Substitutions in a minibinder against the aspartate carbamoyltransferase regulatory chain

The target was the bacterial aspartate carbamoyltransferase regulatory chain.

Target sequence: MIKTRSVSAIKNGVVIDHIPPGQSLKIMRLLHVINGKQRVTLGLNLRSTSLKLKDLIKIENRLLTSGEVDHVAVFAPGATINRIKNFKVSHKIKCELPHVIRDILVCPNLNCITHVEKKSYFELEGSSNQFKLRCFYCEKLFERGEVEEICL

Starting binder sequence: MDKLEKLLKILQLLISSDGEWIIHFDPTNNGLQAVIEPRDGGKDYEFTIIDFDDDDLRIEIRELKE

Here is the predicted structure of the unmutated complex.
Amino acid sequence: MIKTRSVSAIKNGVVIDHIPPGQSLKIMRLLHVINGKQRVTLGLNLRSTSLKLKDLIKIENRLLTSGEVDHVAVFAPGATINRIKNFKVSHKIKCELPHVIRDILVCPNLNCITHVEKKSYFELEGSSNQFKLRCFYCEKLFERGEVEEICL
Amino acid sequence: MDKLEKLLKILQLLISSDGEWIIHFDPTNNGLQAVIEPRDGGKDYEFTIIDFDDDDLRIEIRELKE
Repeated sequence: MIKTRSVSAIKNGVVIDHIPPGQSLKIMRLLHVINGKQRVTLGLNLRSTSLKLKDLIKIENRLLTSGEVDHVAVFAPGATINRIKNFKVSHKIKCELPHVIRDILVCPNLNCITHVEKKSYFELEGSSNQFKLRCFYCEKLFERGEVEEICL
Repeated sequence: MDKLEKLLKILQLLISSDGEWIIHFDPTNNGLQAVIEPRDGGKDYEFTIIDFDDDDLRIEIRELKE
């Protein structure tokens, strides 16, 4: 007999799959999932067909806003977001960094007004594989590795 | 401290970072119940989280048997 519970199908909601291992807890905090009083399934270090490990989050009866999708994409590049309706995938999004990233990145320029106003806005410049980030407020250009996410 | 944050800290203390786990969170009338399933065939654990005022948590932990 299969042991008690597995990562089962949900009737309606969202499944965030192929999350880089270790990022799922940040995403749960980002999405405030407990406050919604919803059933949630978390898979940690699951094996995939590629032998890469992944995390997975299923949230019953939840829809993500476009802003939430954009934020998930920053914390979990390469993940997929699956909207489930009546036990079937009704819509699938491959997470890619959006051209505009609001609020969750920290400007490396310590003189930037965003450290006072606590509000950030970055634009991606270049291709998805060779891009830099321009801070809207101080107008400086940074490599992705120079820019940290907010602490969650 | 947010209820989710307290729960996740406790889960991190209970779960190996290298282990394969499935964790089910079910809301209850008074809080949250979580069942932790190790995927390597170990024993399941159930814990019940009861919401108190001011972010206080009471947690019951028990090993589940077949």

All structures and outcomes below were computed predictions about the interface, not measurements.

1. The first mutant changed binder Trp21 to Ile, at a strand position that touched target Leu44 and paired with its backbone. The predicted complex appeared less stable than the starting design, which remained the running best. Ile21 kept both interactions, so its smaller side chain may have covered Leu44 less well.

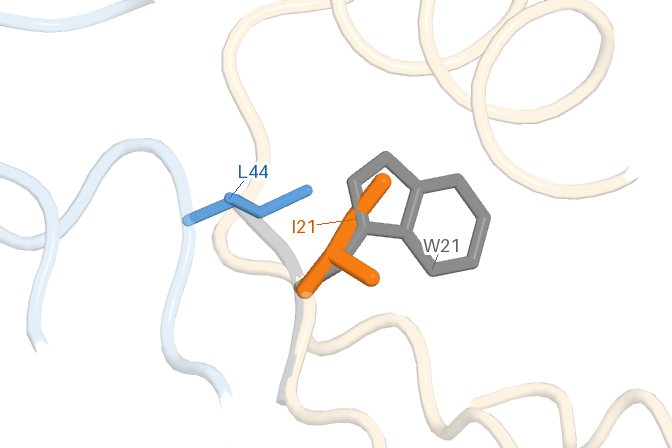
Trp21 to Ile beside target Leu44, with the old side chain gray, the new one orange and the target blue. These views use one predicted model apiece and draw its polar contacts as dashes; the text goes by what most predictions agree on, which may be fewer bonds.

2. This mutant combined Leu4 to Pro, Leu11 to Val and Glu37 to Phe. Leu4 had touched target Ile34, Leu11 had no steady partner, and Glu37 had hydrogen-bonded to the backbone of target Arg5. The substitutions shifted predicted binding favorably, and the mutant became the running best. In an altered pose, Pro4 met target Ile34 and Asn35, Val11 met target Leu25, and Phe37 lay against target Thr4 and Arg5. Broader packing may have helped, but no single substitution could be credited.

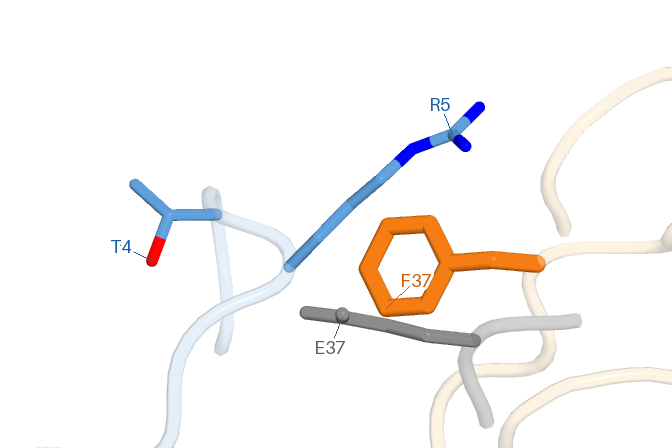
Glu37 to Phe near target Thr4 and Arg5, with the old binder overlaid on the new pose.

3. Pro27 to Gln altered a binder loop resting on target Gly36 through Arg39. Predicted binding was impaired. Gln27 instead touched target Ile34 and hydrogen-bonded to the target backbone at Val33, apparently a poor exchange for the original loop contacts.

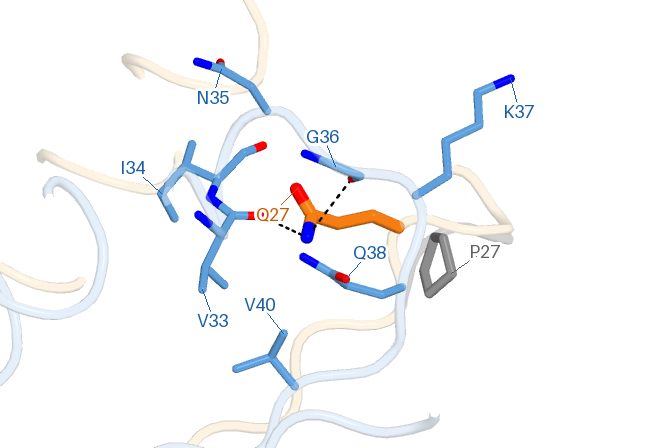
Pro27 to Gln with target Val33 through Gln38 and Val40.

4. Pro4 to Glu, Glu5 to Tyr and Glu20 to Trp came together. The old residues had, respectively, touched target Ile34 and Asn35, formed a salt bridge with target Arg29, and touched target Leu46. The modelled complex appeared less stable than the running best. Glu4 and Trp20 retained those partners, but Tyr5 had none, making the lost salt bridge a plausible cause.

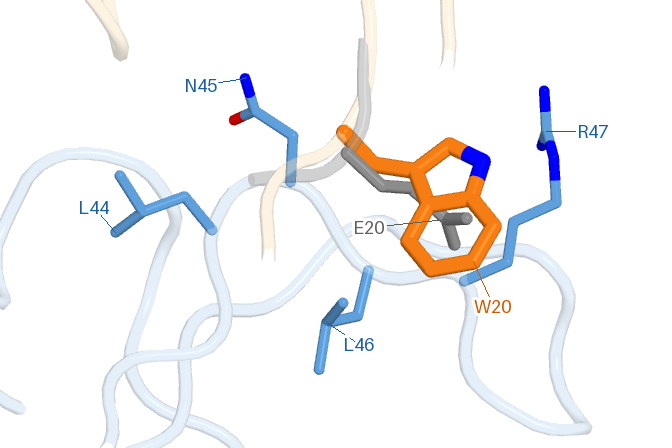
Glu20 to Trp beside target Leu44 through Arg47.

5. Ile23 to Arg replaced a binder strand residue that lay against target Leu42 and paired with its backbone. The substitution shifted predicted binding very unfavorably. No reliable pose emerged, probably because this nonpolar surface could not accommodate a charge.

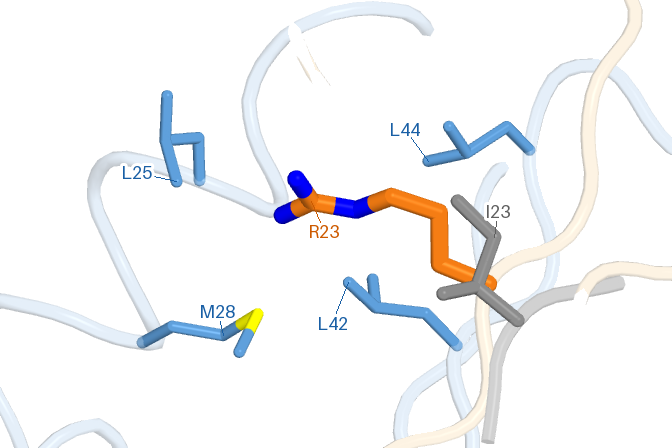
Ile23 to Arg among target Leu25, Met28, Leu42 and Leu44.

6. Val11 to Tyr enlarged a binder helix residue touching target Leu25. Computed binding was severely impaired. Tyr11 also reached target Leu44, but binder Glu5 lost its salt bridge and binder Leu8 left target Met28 and Ile34. The bulky ring may have displaced the helix.

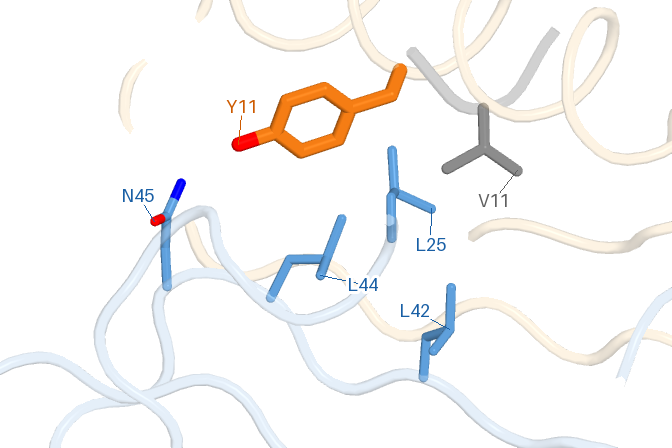
Val11 to Tyr with target Leu25, Leu42, Leu44 and Asn45.

7. This mutant carried Gln12 to Val, Phe25 to Asp and Phe37 to Asn. Gln12 had contacted target Leu25 and Arg29, Phe25 target Met28, Ile34 and Val40, and Phe37 target Thr4 and Arg5. The predicted complex appeared far less stable than the running best. The binder could not be placed with confidence. Putting Asp25 in a hydrophobic patch was a likely contributor, though its effect was not isolated.

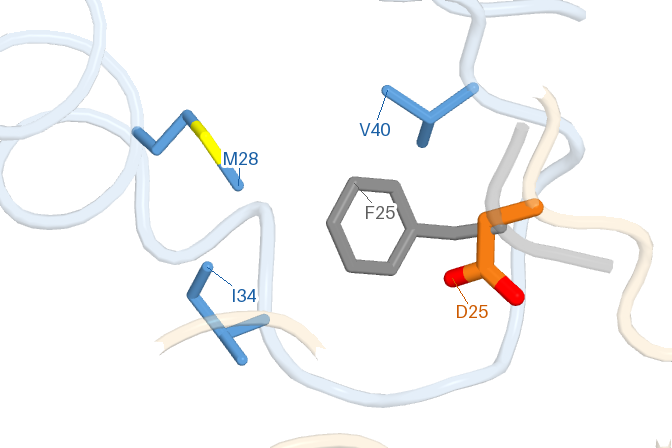
Phe25 to Asp among target Met28, Ile34 and Val40.

8. Asp26 to Phe replaced a binder loop residue that formed a salt bridge with target Arg39. Placed in the running best, it shifted predicted binding unfavorably. Phe26 still touched the arginine, suggesting that packing could not replace charge pairing.

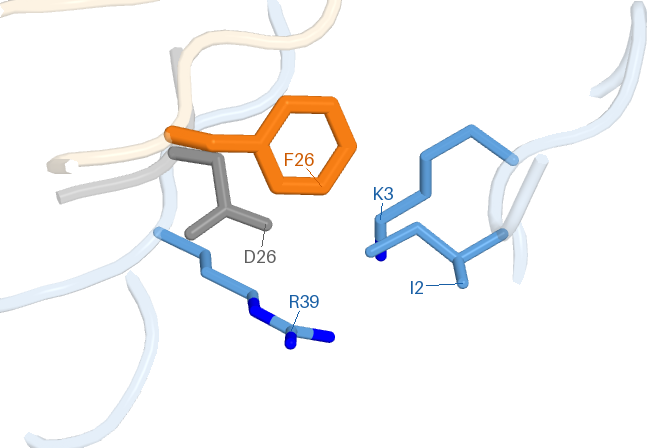
Asp26 to Phe near target Ile2, Lys3 and Arg39.

9. Leu8 to Val shortened a binder helix residue lying against target Met28, Arg29 and Ile34. Modelled binding was impaired. Val8 touched target Leu25 and Arg29, and probably lacked the reach for the other two hydrophobic partners.

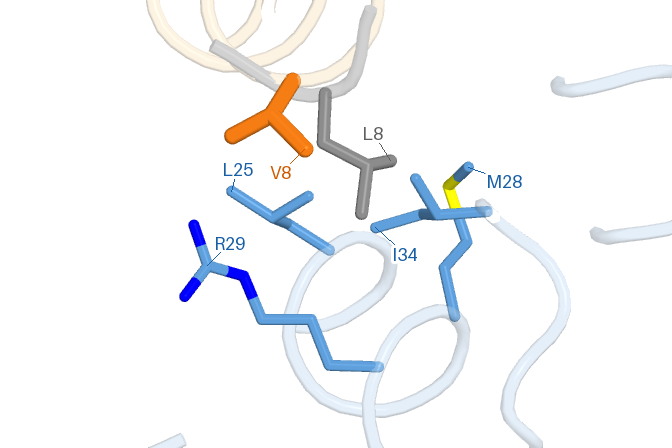
Leu8 to Val with target Leu25, Met28, Arg29 and Ile34.

10. Val11 to Trp, Pro27 to Thr and Glu46 to Leu were combined. Val11 had touched target Leu25 and Pro27 target Gly36 through Arg39, while binder Glu46 had no steady partner. The computed complex appeared much less stable than the running best. Trp11 added target Leu42 and Leu44, Thr27 hydrogen-bonded to the target loop backbone, and binder Leu46 stayed unengaged. As with Tyr11, binder Glu5 lost its salt bridge, again suggesting crowding at position 11.

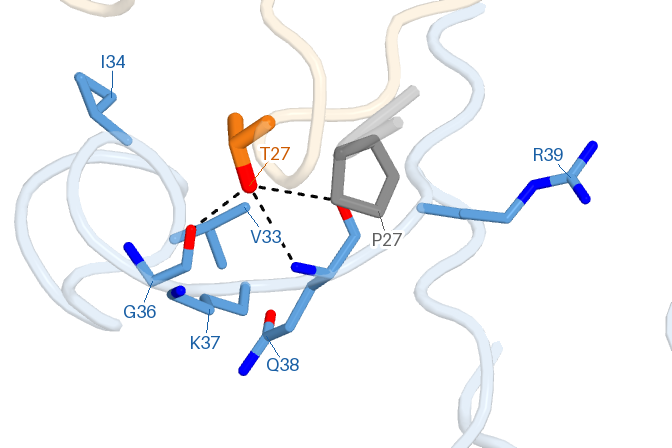
Pro27 to Thr with target Val33, Ile34 and Gly36 through Arg39.

11. Ile23 to Leu moved the branch point of the binder side chain facing target Leu42. The substitution shifted predicted binding unfavorably. Leu23 kept the backbone pairing and also touched target Leu44, while binder Phe25 lost target Ile34. Shape therefore seemed to matter alongside hydrophobicity.

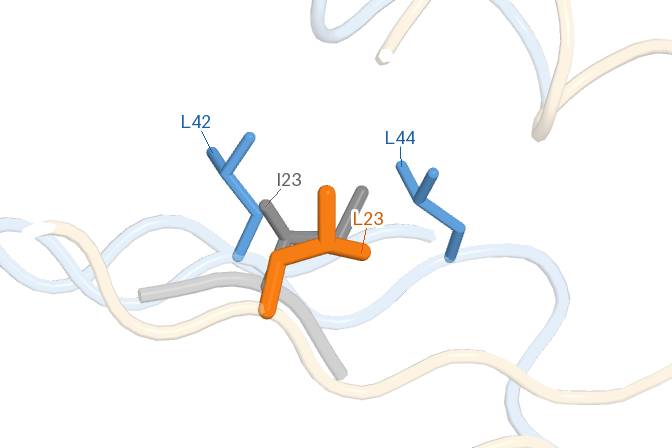
Ile23 to Leu beside target Leu42 and Leu44.

12. This mutant joined Asp26 to His, Val35 to Pro and Phe37 to Tyr. Asp26 had paired with target Arg39, Val35 had no steady partner, and Phe37 had touched target Thr4 and Arg5. Predicted binding was impaired. His26 replaced the salt bridge with a hydrogen bond, and Tyr37 kept only target Arg5. Either loss could have contributed, as could a proline disturbing the binder's second strand.

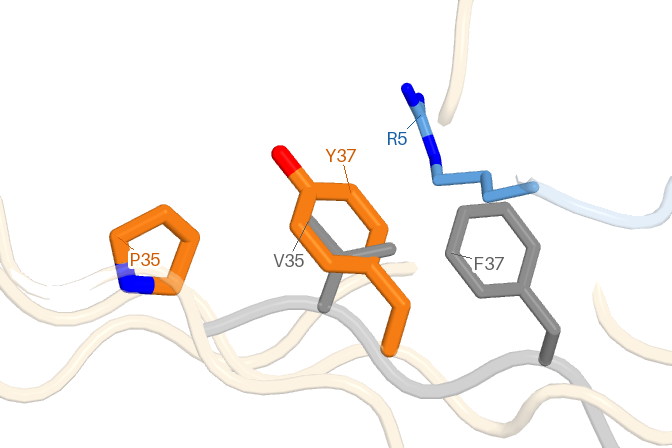
Phe37 to Tyr and Val35 to Pro with target Arg5, the old binder overlaid on the new pose.

13. Glu20 to Gln neutralized a binder strand residue touching target Leu46. The modelled complex appeared less stable than the running best. Gln20 instead hydrogen-bonded to the backbone of target Lys3, and binder Phe25 lost target Ile34. The new bond may not have repaid the lost packing.

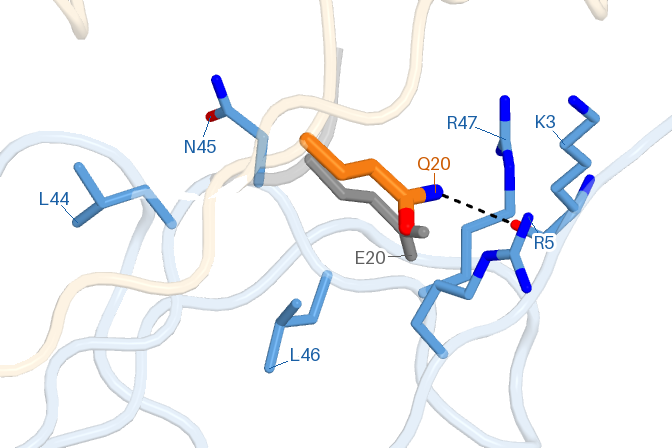
Glu20 to Gln with target Lys3, Arg5 and Leu44 through Arg47.

14. Asp18 to Gly removed a binder loop side chain with no lasting target contact. It shifted predicted binding favorably and entered the running best. The Gly18 backbone hydrogen-bonded to target Asn45, perhaps because glycine's flexibility let the loop turn toward it.

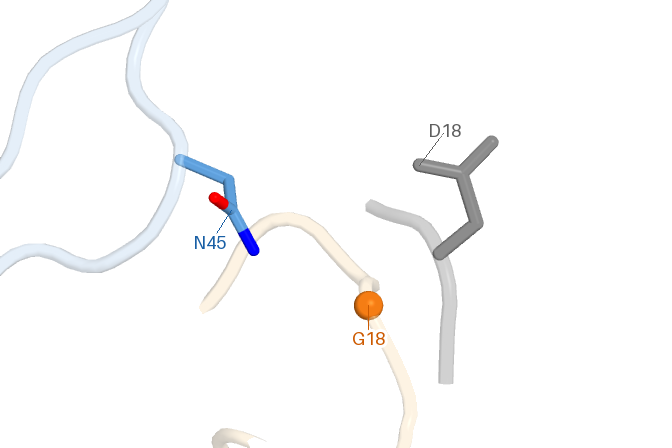
Asp18 to Gly beside target Asn45.

15. Ile23 to Gln changed a binder residue that now touched both target Leu42 and Leu44. Computed binding was greatly impaired. No dependable pose was found, suggesting that even an uncharged polar group suited these leucines poorly.

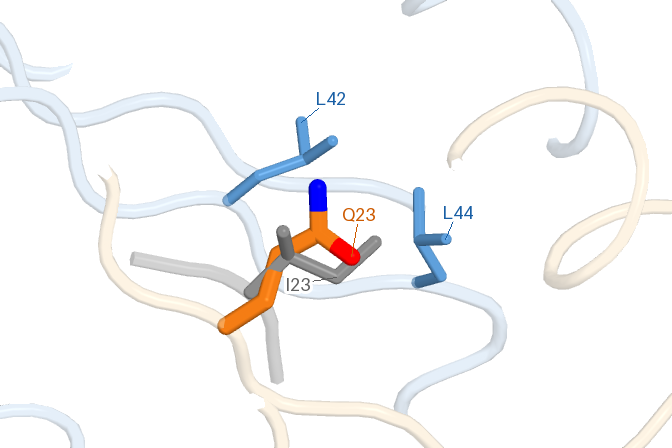
Ile23 to Gln beside target Leu42 and Leu44.

16. Glu5 to Gln altered the binder helix residue paired with target Arg29. The predicted complex appeared less stable than the running best. Gln5 held no steady contact, and binder Phe25 lost its packing against target Met28 and Val40. Because glutamine resembles glutamate in size, the charge was probably what mattered.

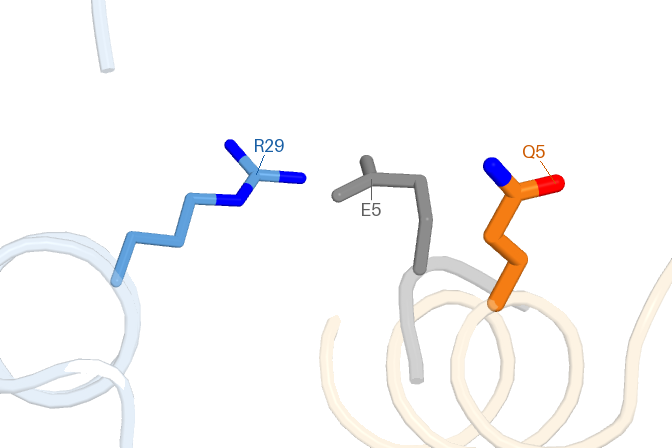
Glu5 to Gln near target Arg29.

17. Gly19 to His, Glu20 to Val and Phe25 to Glu came together. Gly19 had hydrogen-bonded to target Asn45, Glu20 had touched target Leu46, and Phe25 had sat among target Met28, Ile34 and Val40. The substitutions shifted modelled binding unfavorably. His19 and Glu25 kept their backbone bonds, but Val20 only grazed the target and the aromatic packing at position 25 disappeared, plausibly accounting for part of the decline.

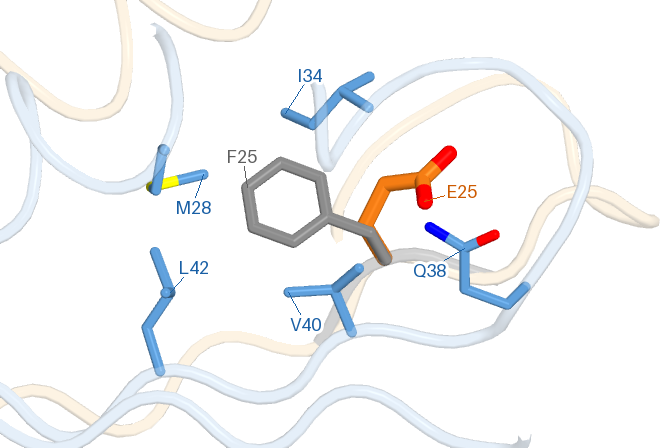
Phe25 to Glu with target Met28, Ile34, Gln38, Val40 and Leu42.

18. Pro27 to Glu changed the binder residue resting on target Gly36 through Arg39. Predicted binding was improved, and the substitution was kept. Glu27 stayed against target Lys37 through Arg39 and took over the Arg39 salt bridge from binder Asp26, while binder Asn29 hydrogen-bonded to the backbone of target Gly36. Since glutamine had fared worse here, the negative charge probably suited this basic loop.

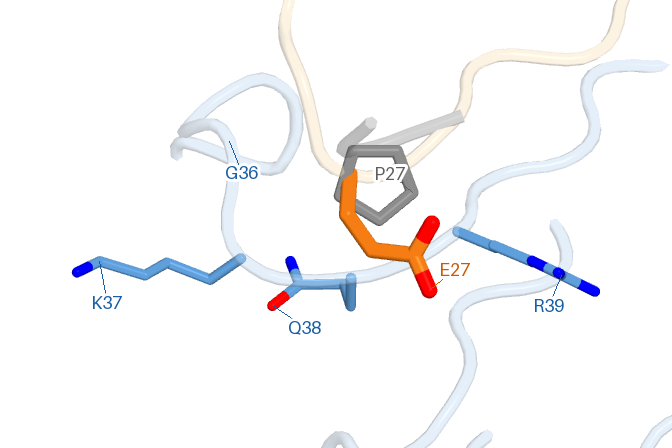
Pro27 to Glu beside target Gly36 through Arg39.

The best design overall carried Leu4 to Pro, Leu11 to Val, Asp18 to Gly, Pro27 to Glu and Glu37 to Phe. It was predicted to bind far better than the starting design, with a confidently modelled interface.

Final binder sequence: MDKPEKLLKIVQLLISSGGEWIIHFDETNNGLQAVIFPRDGGKDYEFTIIDFDDDDLRIEIRELKE

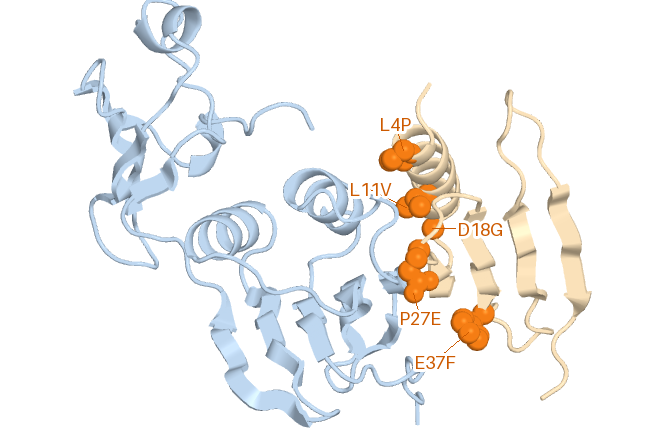
The final complex, with the target pale blue, the binder pale orange and the substituted side chains as orange spheres.

The predictions favored a binder strand whose Trp21, Ile23 and Phe25 paired with the backbone of target Leu44, Leu42 and Val40 and covered the adjoining hydrophobic surface. Position 23 preferred isoleucine even over leucine. On the binder helix, they favored Glu5 opposite target Arg29, leucine's reach at position 8, and a compact nonpolar residue at position 11 against target Leu25. In the binder loops, they favored Gly18 beside target Asn45 and an acidic partner for target Arg39, best supplied by Glu27. Binder Pro4 and Phe37 were supported only as part of a combined change.

The predictions argued against polar or charged residues at binder position 23 and probably 25, large aromatics at position 11, and leaving target Arg29 or Arg39 without a salt bridge.